The target is a DUF4160 domain-containing protein from Pseudomonadota.

Target sequence: MPTVLRKYGLRFHFYGFDMGEPRHIHVAGHGGTAKIWLEPIELVEAKGFNAGDLKRIMEVVTDHHGQFVEAWDEFSKSVS

Starting antibody Fv, numbered sequentially along each chain: VH: QITLKESGPTLVKPTQTLTLTCTVSGFSLTEYEVHWIRQPPGKALEWLGVILYNGKTEYNAAFMSRLTITKDNSKNQVVLTMNNMDPVDTATYYCARLDPDILTFAYWGQGTLVTVSS VL: DIQMTQSPSSLSASVGDRVTITCKASQDISGELAWYQQKPGKAPKLLIYDASSRFTGVPDRFSGSGYGTDFTFTISSLQPEDIATYFCQQKYRIPMTFGQGTKLEIK

Predicted structure:
Amino acid sequence: MPTVLRKYGLRFHFYGFDMGEPRHIHVAGHGGTAKIWLEPIELVEAKGFNAGDLKRIMEVVTDHHGQFVEAWDEFSKSVS
Amino acid sequence: QITLKESGPTLVKPTQTLTLTCTVSGFSLTEYEVHWIRQPPGKALEWLGVILYNGKTEYNAAFMSRLTITKDNSKNQVVLTMNNMDPVDTATYYCARLDPDILTFAYWGQGTLVTVSS
Amino acid sequence: DIQMTQSPSSLSASVGDRVTITCKASQDISGELAWYQQKPGKAPKLLIYDASSRFTGVPDRFSGSGYGTDFTFTISSLQPEDIATYFCQQKYRIPMTFGQGTKLEIK
Repeated sequence: MPTVLRKYGLRFHFYGFDMGEPRHIHVAGHGGTAKIWLEPIELVEAKGFNAGDLKRIMEVVTDHHGQFVEAWDEFSKSVS
Repeated sequence: QITLKESGPTLVKPTQTLTLTCTVSGFSLTEYEVHWIRQPPGKALEWLGVILYNGKTEYNAAFMSRLTITKDNSKNQVVLTMNNMDPVDTATYYCARLDPDILTFAYWGQGTLVTVSS
Repeated sequence: DIQMTQSPSSLSASVGDRVTITCKASQDISGELAWYQQKPGKAPKLLIYDASSRFTGVPDRFSGSGYGTDFTFTISSLQPEDIATYFCQQKYRIPMTFGQGTKLEIK
């Protein structure tokens, strides 16, 4: 479950077993979790986040989109 | 107070099916994933599988042909079913909650020893 | 699967000694490593996550370091209550895998 970014008390990470799915990022922190597609950027699921947290999360994903896509592709190559 | 507790049979005969129940308290199974991990006597821990908050499961490939994890969110129960038990499956079986903030197991059940013997 | 190899397999030390245990991953796991303490008949207790972060309530004599494949766990001044088996765990990918453990005894 590699961590790609830590920001605002949030962890942005992958699950290794998700690499057969479309590109996405998992977010955890402040007692909440979320899953966000990267292409297009779209909130898939969220638990335990308020509206302010979700807005911040979507801003981070938008601002770091290229980093997350590149990290996904690199991590995907490392799994069989 | 976050707790997990494994329950089920302590003795199983070879070829039989093992069913263990993990009863959780202090958190919701709709918000947290639960993993099953076992420890053969005197050996390293072995990760068996996980059931996610949304009910999706993932299994260790070494066990996936005979392993099923299910849950009942309203009963706070996670159930491990393992078919075709063999003496090499003798181990202490744990359920553990993954803490999303640290992506690590901070909360474990006490474990239950399952002996597989004729 | 990612193999986790610990060294040493057992260790005997005196109270107040500095104790060092190493863990080597068979491939790069970045910083996705945890250290646990386990006493006989008990569940594992989390000490260190993300290779170097102490879990809540863990005394500061316990520390961890490393990145990639080589990781170190240190007890700066051994206490009598630290008698246990210590092991590492990678959380980089499934199946999550664990070191075989280091049994620590007081001489």

All structures and binding effects described here are predicted by computation, and none has been measured in a laboratory.

Step 1, light-chain K91->H, comes out behind the starting design in the prediction. K91 shares a backbone hydrogen bond with target M1, although its positive charge lies near target R11. Histidine should ease that repulsion, yet the variant has no reliable modelled pose, and the contacts do not explain the loss. The starting design remains the reference, the best design so far, on which each step builds.

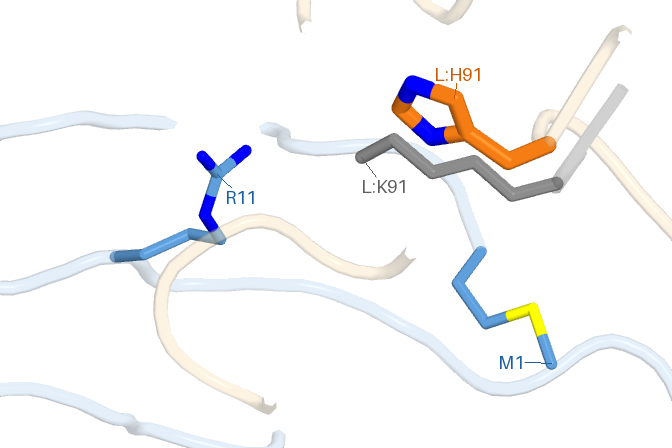
Light-chain K91->H is shown with the old side chain in gray, the new one in orange, and target M1 and R11 in blue. In every panel, a dashed line is a polar contact in that particular model; only those that persist from model to model count as bonds in the text.

Step 2 combines light-chain E32->Y + K91->W + R93->F and falls far behind. In the reference, E32 hydrogen-bonds to target T3, R93 to target S78, and K91 sits beside target M1. The variant cannot be placed with confidence. Three aromatic rings may crowd this region while removing polar bonds, but their separate effects are unknown.

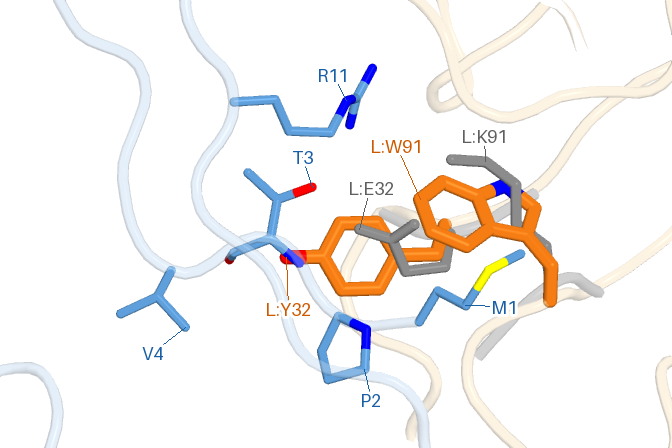
Light-chain E32->Y + K91->W is overlaid on the reference pose near target M1, P2, T3 and R11.

In step 3, heavy-chain N54->R + D101->E + light-chain D50->Q comes out far behind. N54 has no stable contact, D101 hydrogen-bonds to target R11 and G29, and D50 forms salt bridges with target R6 and R11. No dependable pose emerges. Neutral glutamine cannot keep those salt bridges, a plausible cost that this combination does not isolate.

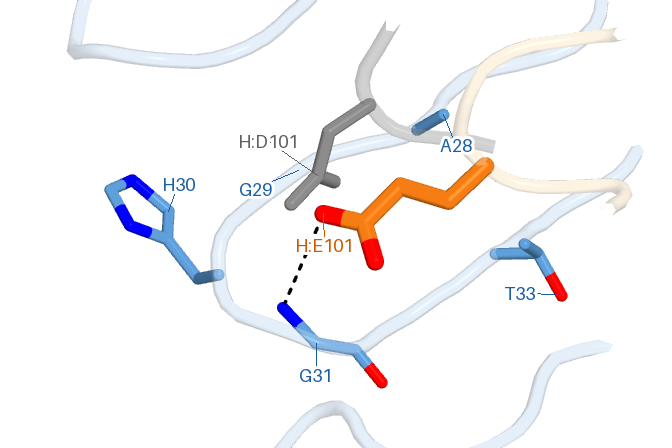
Heavy-chain D101->E appears beside target A28, G29, H30, G31 and T33.

Step 4 makes the single mutation light-chain Y92->T, which the prediction puts far behind. This CDR-L3 tyrosine rests against target P2 and F75, and its backbone bonds to target M1. The variant's placement is uncertain, but threonine is probably too short to replace the ring's broad packing surface.

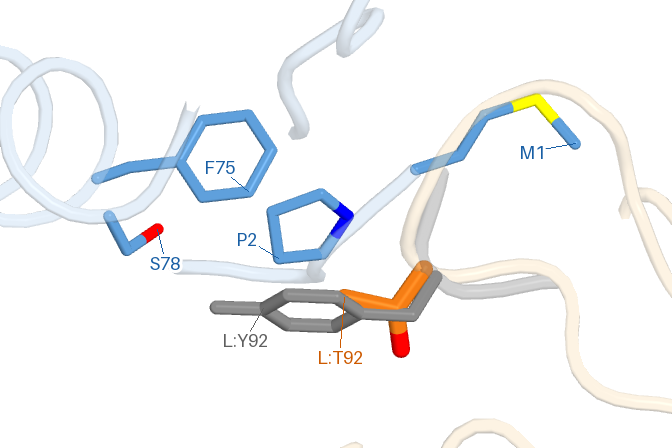
Light-chain Y92->T is laid onto the reference pose with target M1, P2, F75 and S78.

With light-chain E32->V, step 5 also lands far behind. E32, in CDR-L1, lies against target P2 and hydrogen-bonds to both the backbone and side chain of target T3. A valine side chain can make neither bond, which may explain why no convincing complex is modelled.

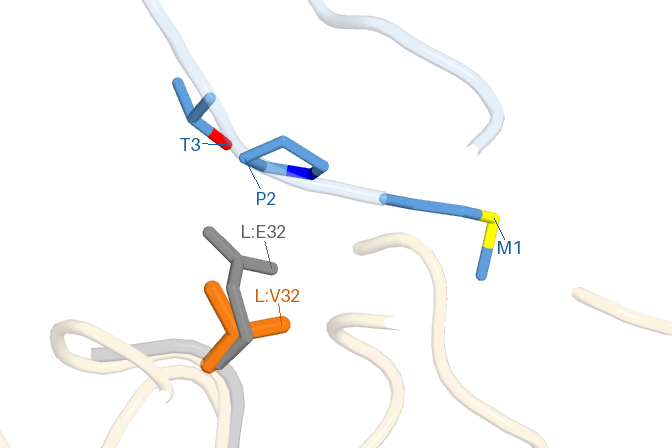
Light-chain E32->V is superimposed on the reference pose beside target M1, P2 and T3.

Step 6, heavy-chain E33->R + Y53->H + light-chain R93->Q + I94->V, comes out far behind. The original residues contact target Y15, E45, S78 and F17, respectively, and the variant has no trustworthy pose. Replacing E33 with a long cation could disrupt the hydrogen bond to Y15, though no single mutation can be blamed.

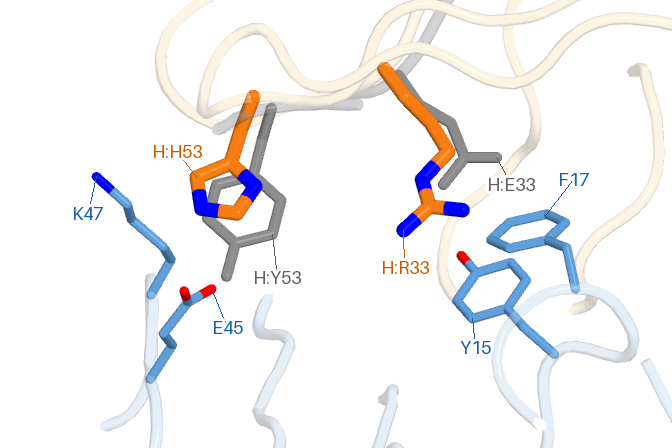
Heavy-chain E33->R + Y53->H is overlaid on the reference pose near target Y15, F17, E45 and K47.

Step 7 introduces heavy-chain L103->T + light-chain Y92->V + R93->Q and ends far behind in the prediction. L103 in CDR-H3 nestles against target M1, R11 and H13, while Y92 and R93 reach the target helix bearing F75, S78 and V79. The new contacts are unresolved. Smaller side chains probably sacrifice packing, consistent with step 4.

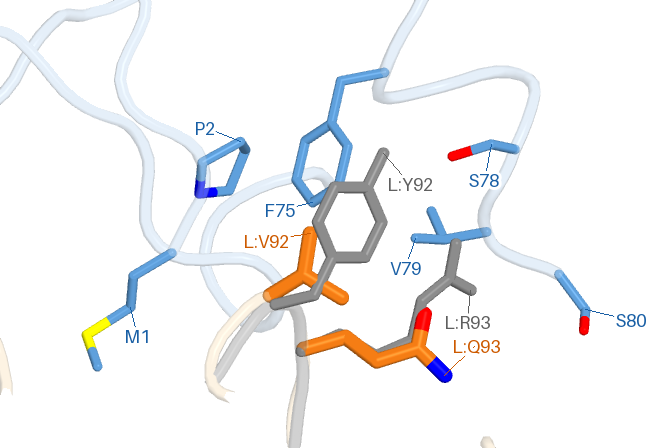
Light-chain Y92->V + R93->Q is laid onto the reference pose near target P2, F75, S78 and V79.

In step 8, heavy-chain L52->I + Y53->R + L103->F + light-chain E32->L falls far behind. The heavy-chain mutations alter residues that touch target F17, E45 and M1, respectively, and no reliable pose shows what replaces those contacts. At light-chain position 32, leucine, like valine, lacks a polar group for target T3, which may contribute.

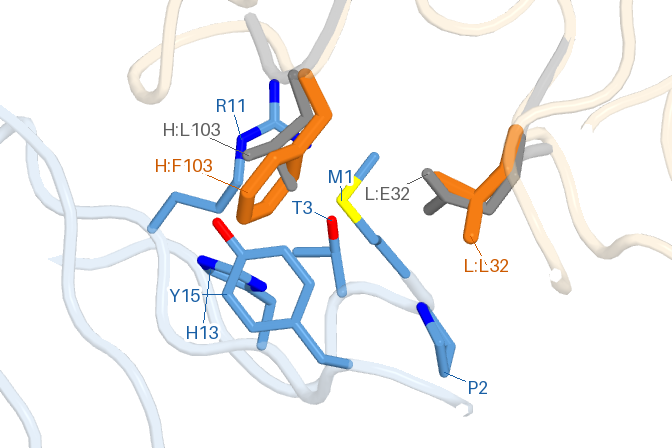
Heavy-chain L103->F + light-chain E32->L is superimposed on the reference pose with target M1, T3, R11 and H13.

Step 9 takes heavy-chain D101->E alone, and it comes out ahead in the prediction. The backbone hydrogen bond to target R11 persists. Where aspartate bonds to the backbone of target G29, glutamate lies against G29 and bonds to the backbone of target G31. Its extra methylene seems to suit this glycine-rich loop, where the backbone is accessible. The loss in step 3 therefore probably involves the accompanying mutations. This variant becomes the reference.

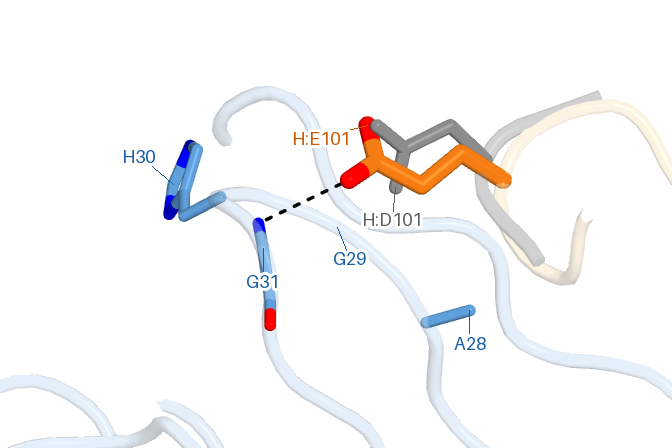
Heavy-chain D101->E is shown against target A28, G29, H30 and G31.

Step 10, heavy-chain E33->Y + I102->Y + light-chain K91->W, is far behind the new reference. E33 hydrogen-bonds to target Y15, I102 only grazes target R11, and K91 bonds to the backbone of target M1. The variant yields no clear pose. Excess bulk is a possible cause, and K91->W recurs from step 2, but its own effect is not separated.

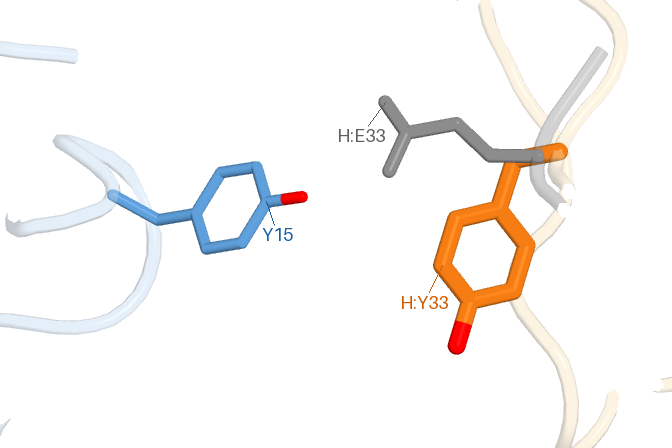
Heavy-chain E33->Y is overlaid on the reference pose next to target Y15.

Step 11 joins heavy-chain Y53->H + E58->N + light-chain I94->V, and the prediction places it ahead. H53 keeps the hydrogen bond to target E45 without tyrosine's packing. N58 still touches target F17 and adds a bond to its backbone, while V94 contacts target G16 as well as F17. Heavy-chain H35 and W47 now meet F17 as heavy-chain L52 leaves it, and heavy-chain E33 packs against target Y15. Light-chain R93 loses its bond to the backbone of target S78. A closer fit around F17 may explain the gain, which belongs to the set. All three mutations carry forward.

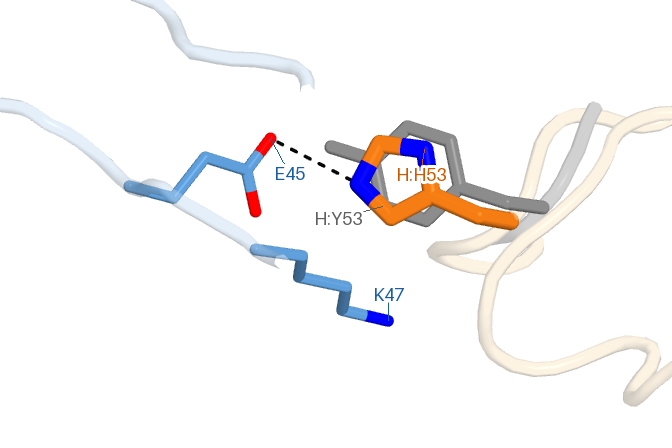
Heavy-chain Y53->H appears with target E45 and K47.

In step 12, heavy-chain L103->D + light-chain Y92->F + R93->H comes out far behind. D103 gains a salt bridge to target R11 but loses contact with target H13. F92 retains the ring packing without the backbone bond to target M1. H93 touches target V79 instead of bonding to target F75 and S78. Heavy-chain H35 and W47 also release target F17. The new charge pair apparently cannot offset these losses.

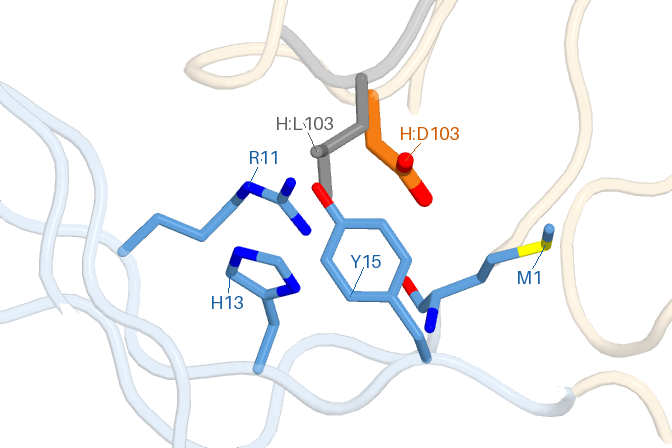
Heavy-chain L103->D is shown among target M1, R11, H13 and Y15.

Light-chain M96->L, in step 13, comes out about level with the reference. Methionine packs against target M1 and F17, whereas leucine only brushes them. Elsewhere, heavy-chain E31 gains a salt bridge to target K47, and light-chain R93 loses its bond to the backbone of target F75. These changes may cancel, and the reference keeps M96.

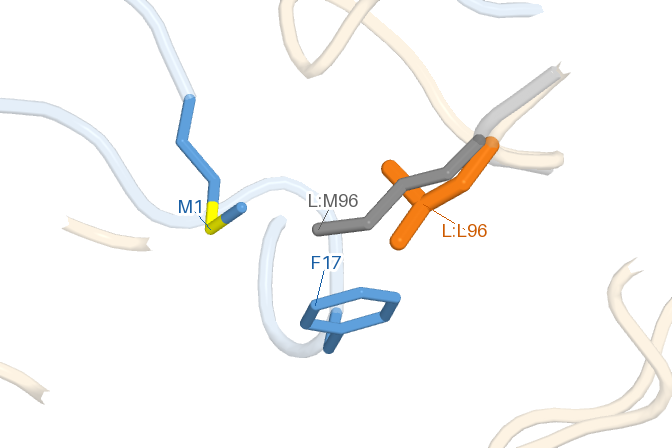
Light-chain M96->L is drawn with target M1 and F17.

Step 14, heavy-chain E31->D + E33->D + light-chain S30->Q + M96->L, moves ahead in the prediction. In CDR-H1, D31 turns a glancing contact with target K47 into a salt bridge, and D33 keeps the hydrogen bond to target Y15 without the packing. Q30 just reaches target P2 and T3, and L96 packs against target F17 but not M1. Heavy-chain L98 also leaves M1, and light-chain E32 loses its bond to the T3 backbone. Since M96->L alone is neutral, the shorter acids are plausible contributors, though neither is isolated. All four mutations enter the reference.

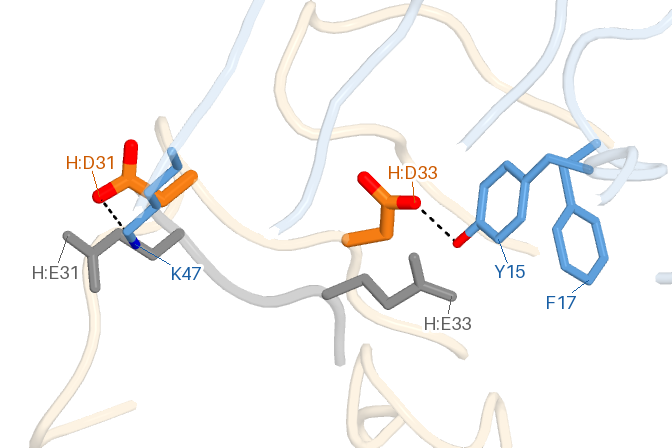
Heavy-chain E31->D + E33->D appears near target Y15, F17 and K47.

Step 15 applies heavy-chain D31->E + H53->Y + N58->E + light-chain G31->D and drops far behind. E31 keeps the bridge to target K47, and light-chain D31 adds one to target R6. However, Y53 bonds to target K35 instead of E45, and E58 lacks asparagine's bond to the backbone of target F17. Heavy-chain D33 and W47 lose target Y15 and F17, respectively. Disturbing that loop seems to outweigh the contacts gained elsewhere.

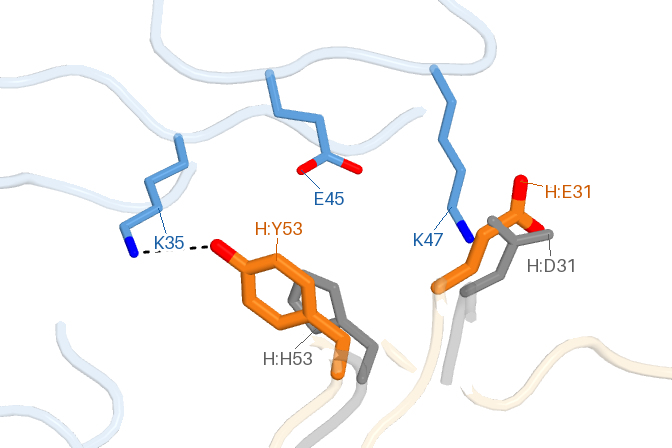
Heavy-chain D31->E + H53->Y is shown with target K35, E45 and K47.

In step 16, heavy-chain E101->L + L103->F + light-chain D50->E + L96->I comes out far behind. L101 touches target A28, giving up the G29 contact and G31 hydrogen bond. E50 bridges to target R6 but no longer R11. F103 adds contact with target R11 and Y15, and I96 stays on target F17. The added packing probably fails to repay the lost polar interactions.

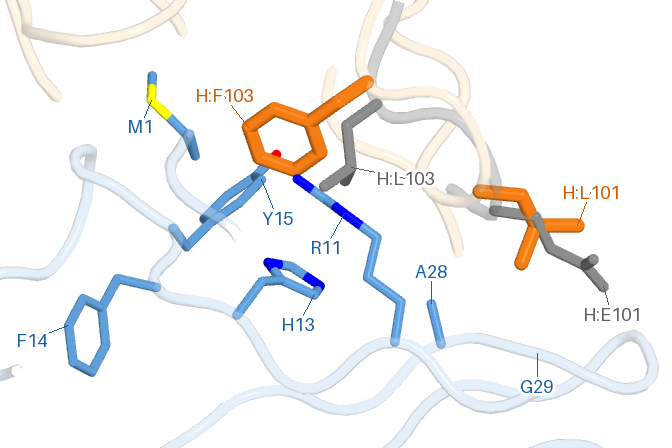
Heavy-chain E101->L + L103->F is drawn among target M1, R11, H13, Y15, A28 and G29.

The best design is that of step 14, which is far ahead of the start in the prediction and has a confidently modelled interface. It carries heavy-chain E31->D + E33->D + Y53->H + E58->N + D101->E + light-chain S30->Q + I94->V + M96->L.

Final sequence: VH: QITLKESGPTLVKPTQTLTLTCTVSGFSLTDYDVHWIRQPPGKALEWLGVILHNGKTNYNAAFMSRLTITKDNSKNQVVLTMNNMDPVDTATYYCARLDPEILTFAYWGQGTLVTVSS VL: DIQMTQSPSSLSASVGDRVTITCKASQDIQGELAWYQQKPGKAPKLLIYDASSRFTGVPDRFSGSGYGTDFTFTISSLQPEDIATYFCQQKYRVPLTFGQGTKLEIK

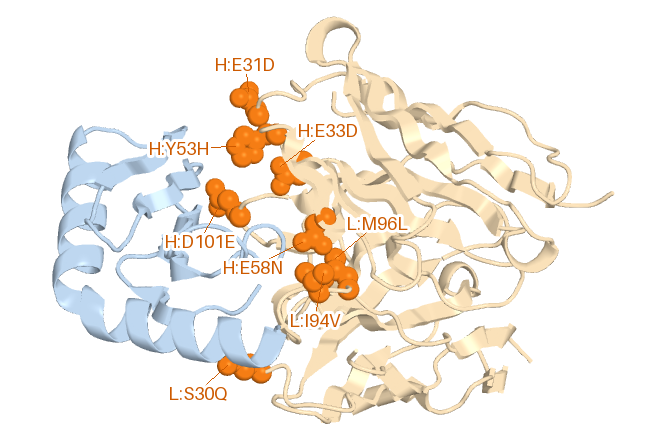
The whole final complex shows the target in pale blue, the binder in pale orange, and side chains that differ from the start as orange spheres.

The predictions favor a binder that holds both the target's N-terminus and its Y15 to F17 loop. The N-terminus is best served by light-chain Y92 packing against target P2 and F75, light-chain E32 accepting a hydrogen bond from target T3, and light-chain K91 and nonpolar heavy-chain L103 meeting target M1. Target F17 suits an enclosure of aromatic and aliphatic side chains, including heavy-chain H35, W47 and V50 and light-chain V94 and L96, with the amide of heavy-chain N58 bonding to its backbone.

Around these sites, the favored polar residues have the appropriate reach. Heavy-chain D31, D33 and H53 meet target K47, Y15 and E45, heavy-chain E101 extends to target G31, and light-chain D50 pairs with target R6 and R11. Among the retained mutations, only D101->E shows a gain on its own. The predictions disfavor shrinking light-chain Y92, making light-chain E32 nonpolar, or replacing light-chain K91 with histidine. They also disfavor combinations that add bulk or a salt bridge while giving up established packing and hydrogen bonds at several sites.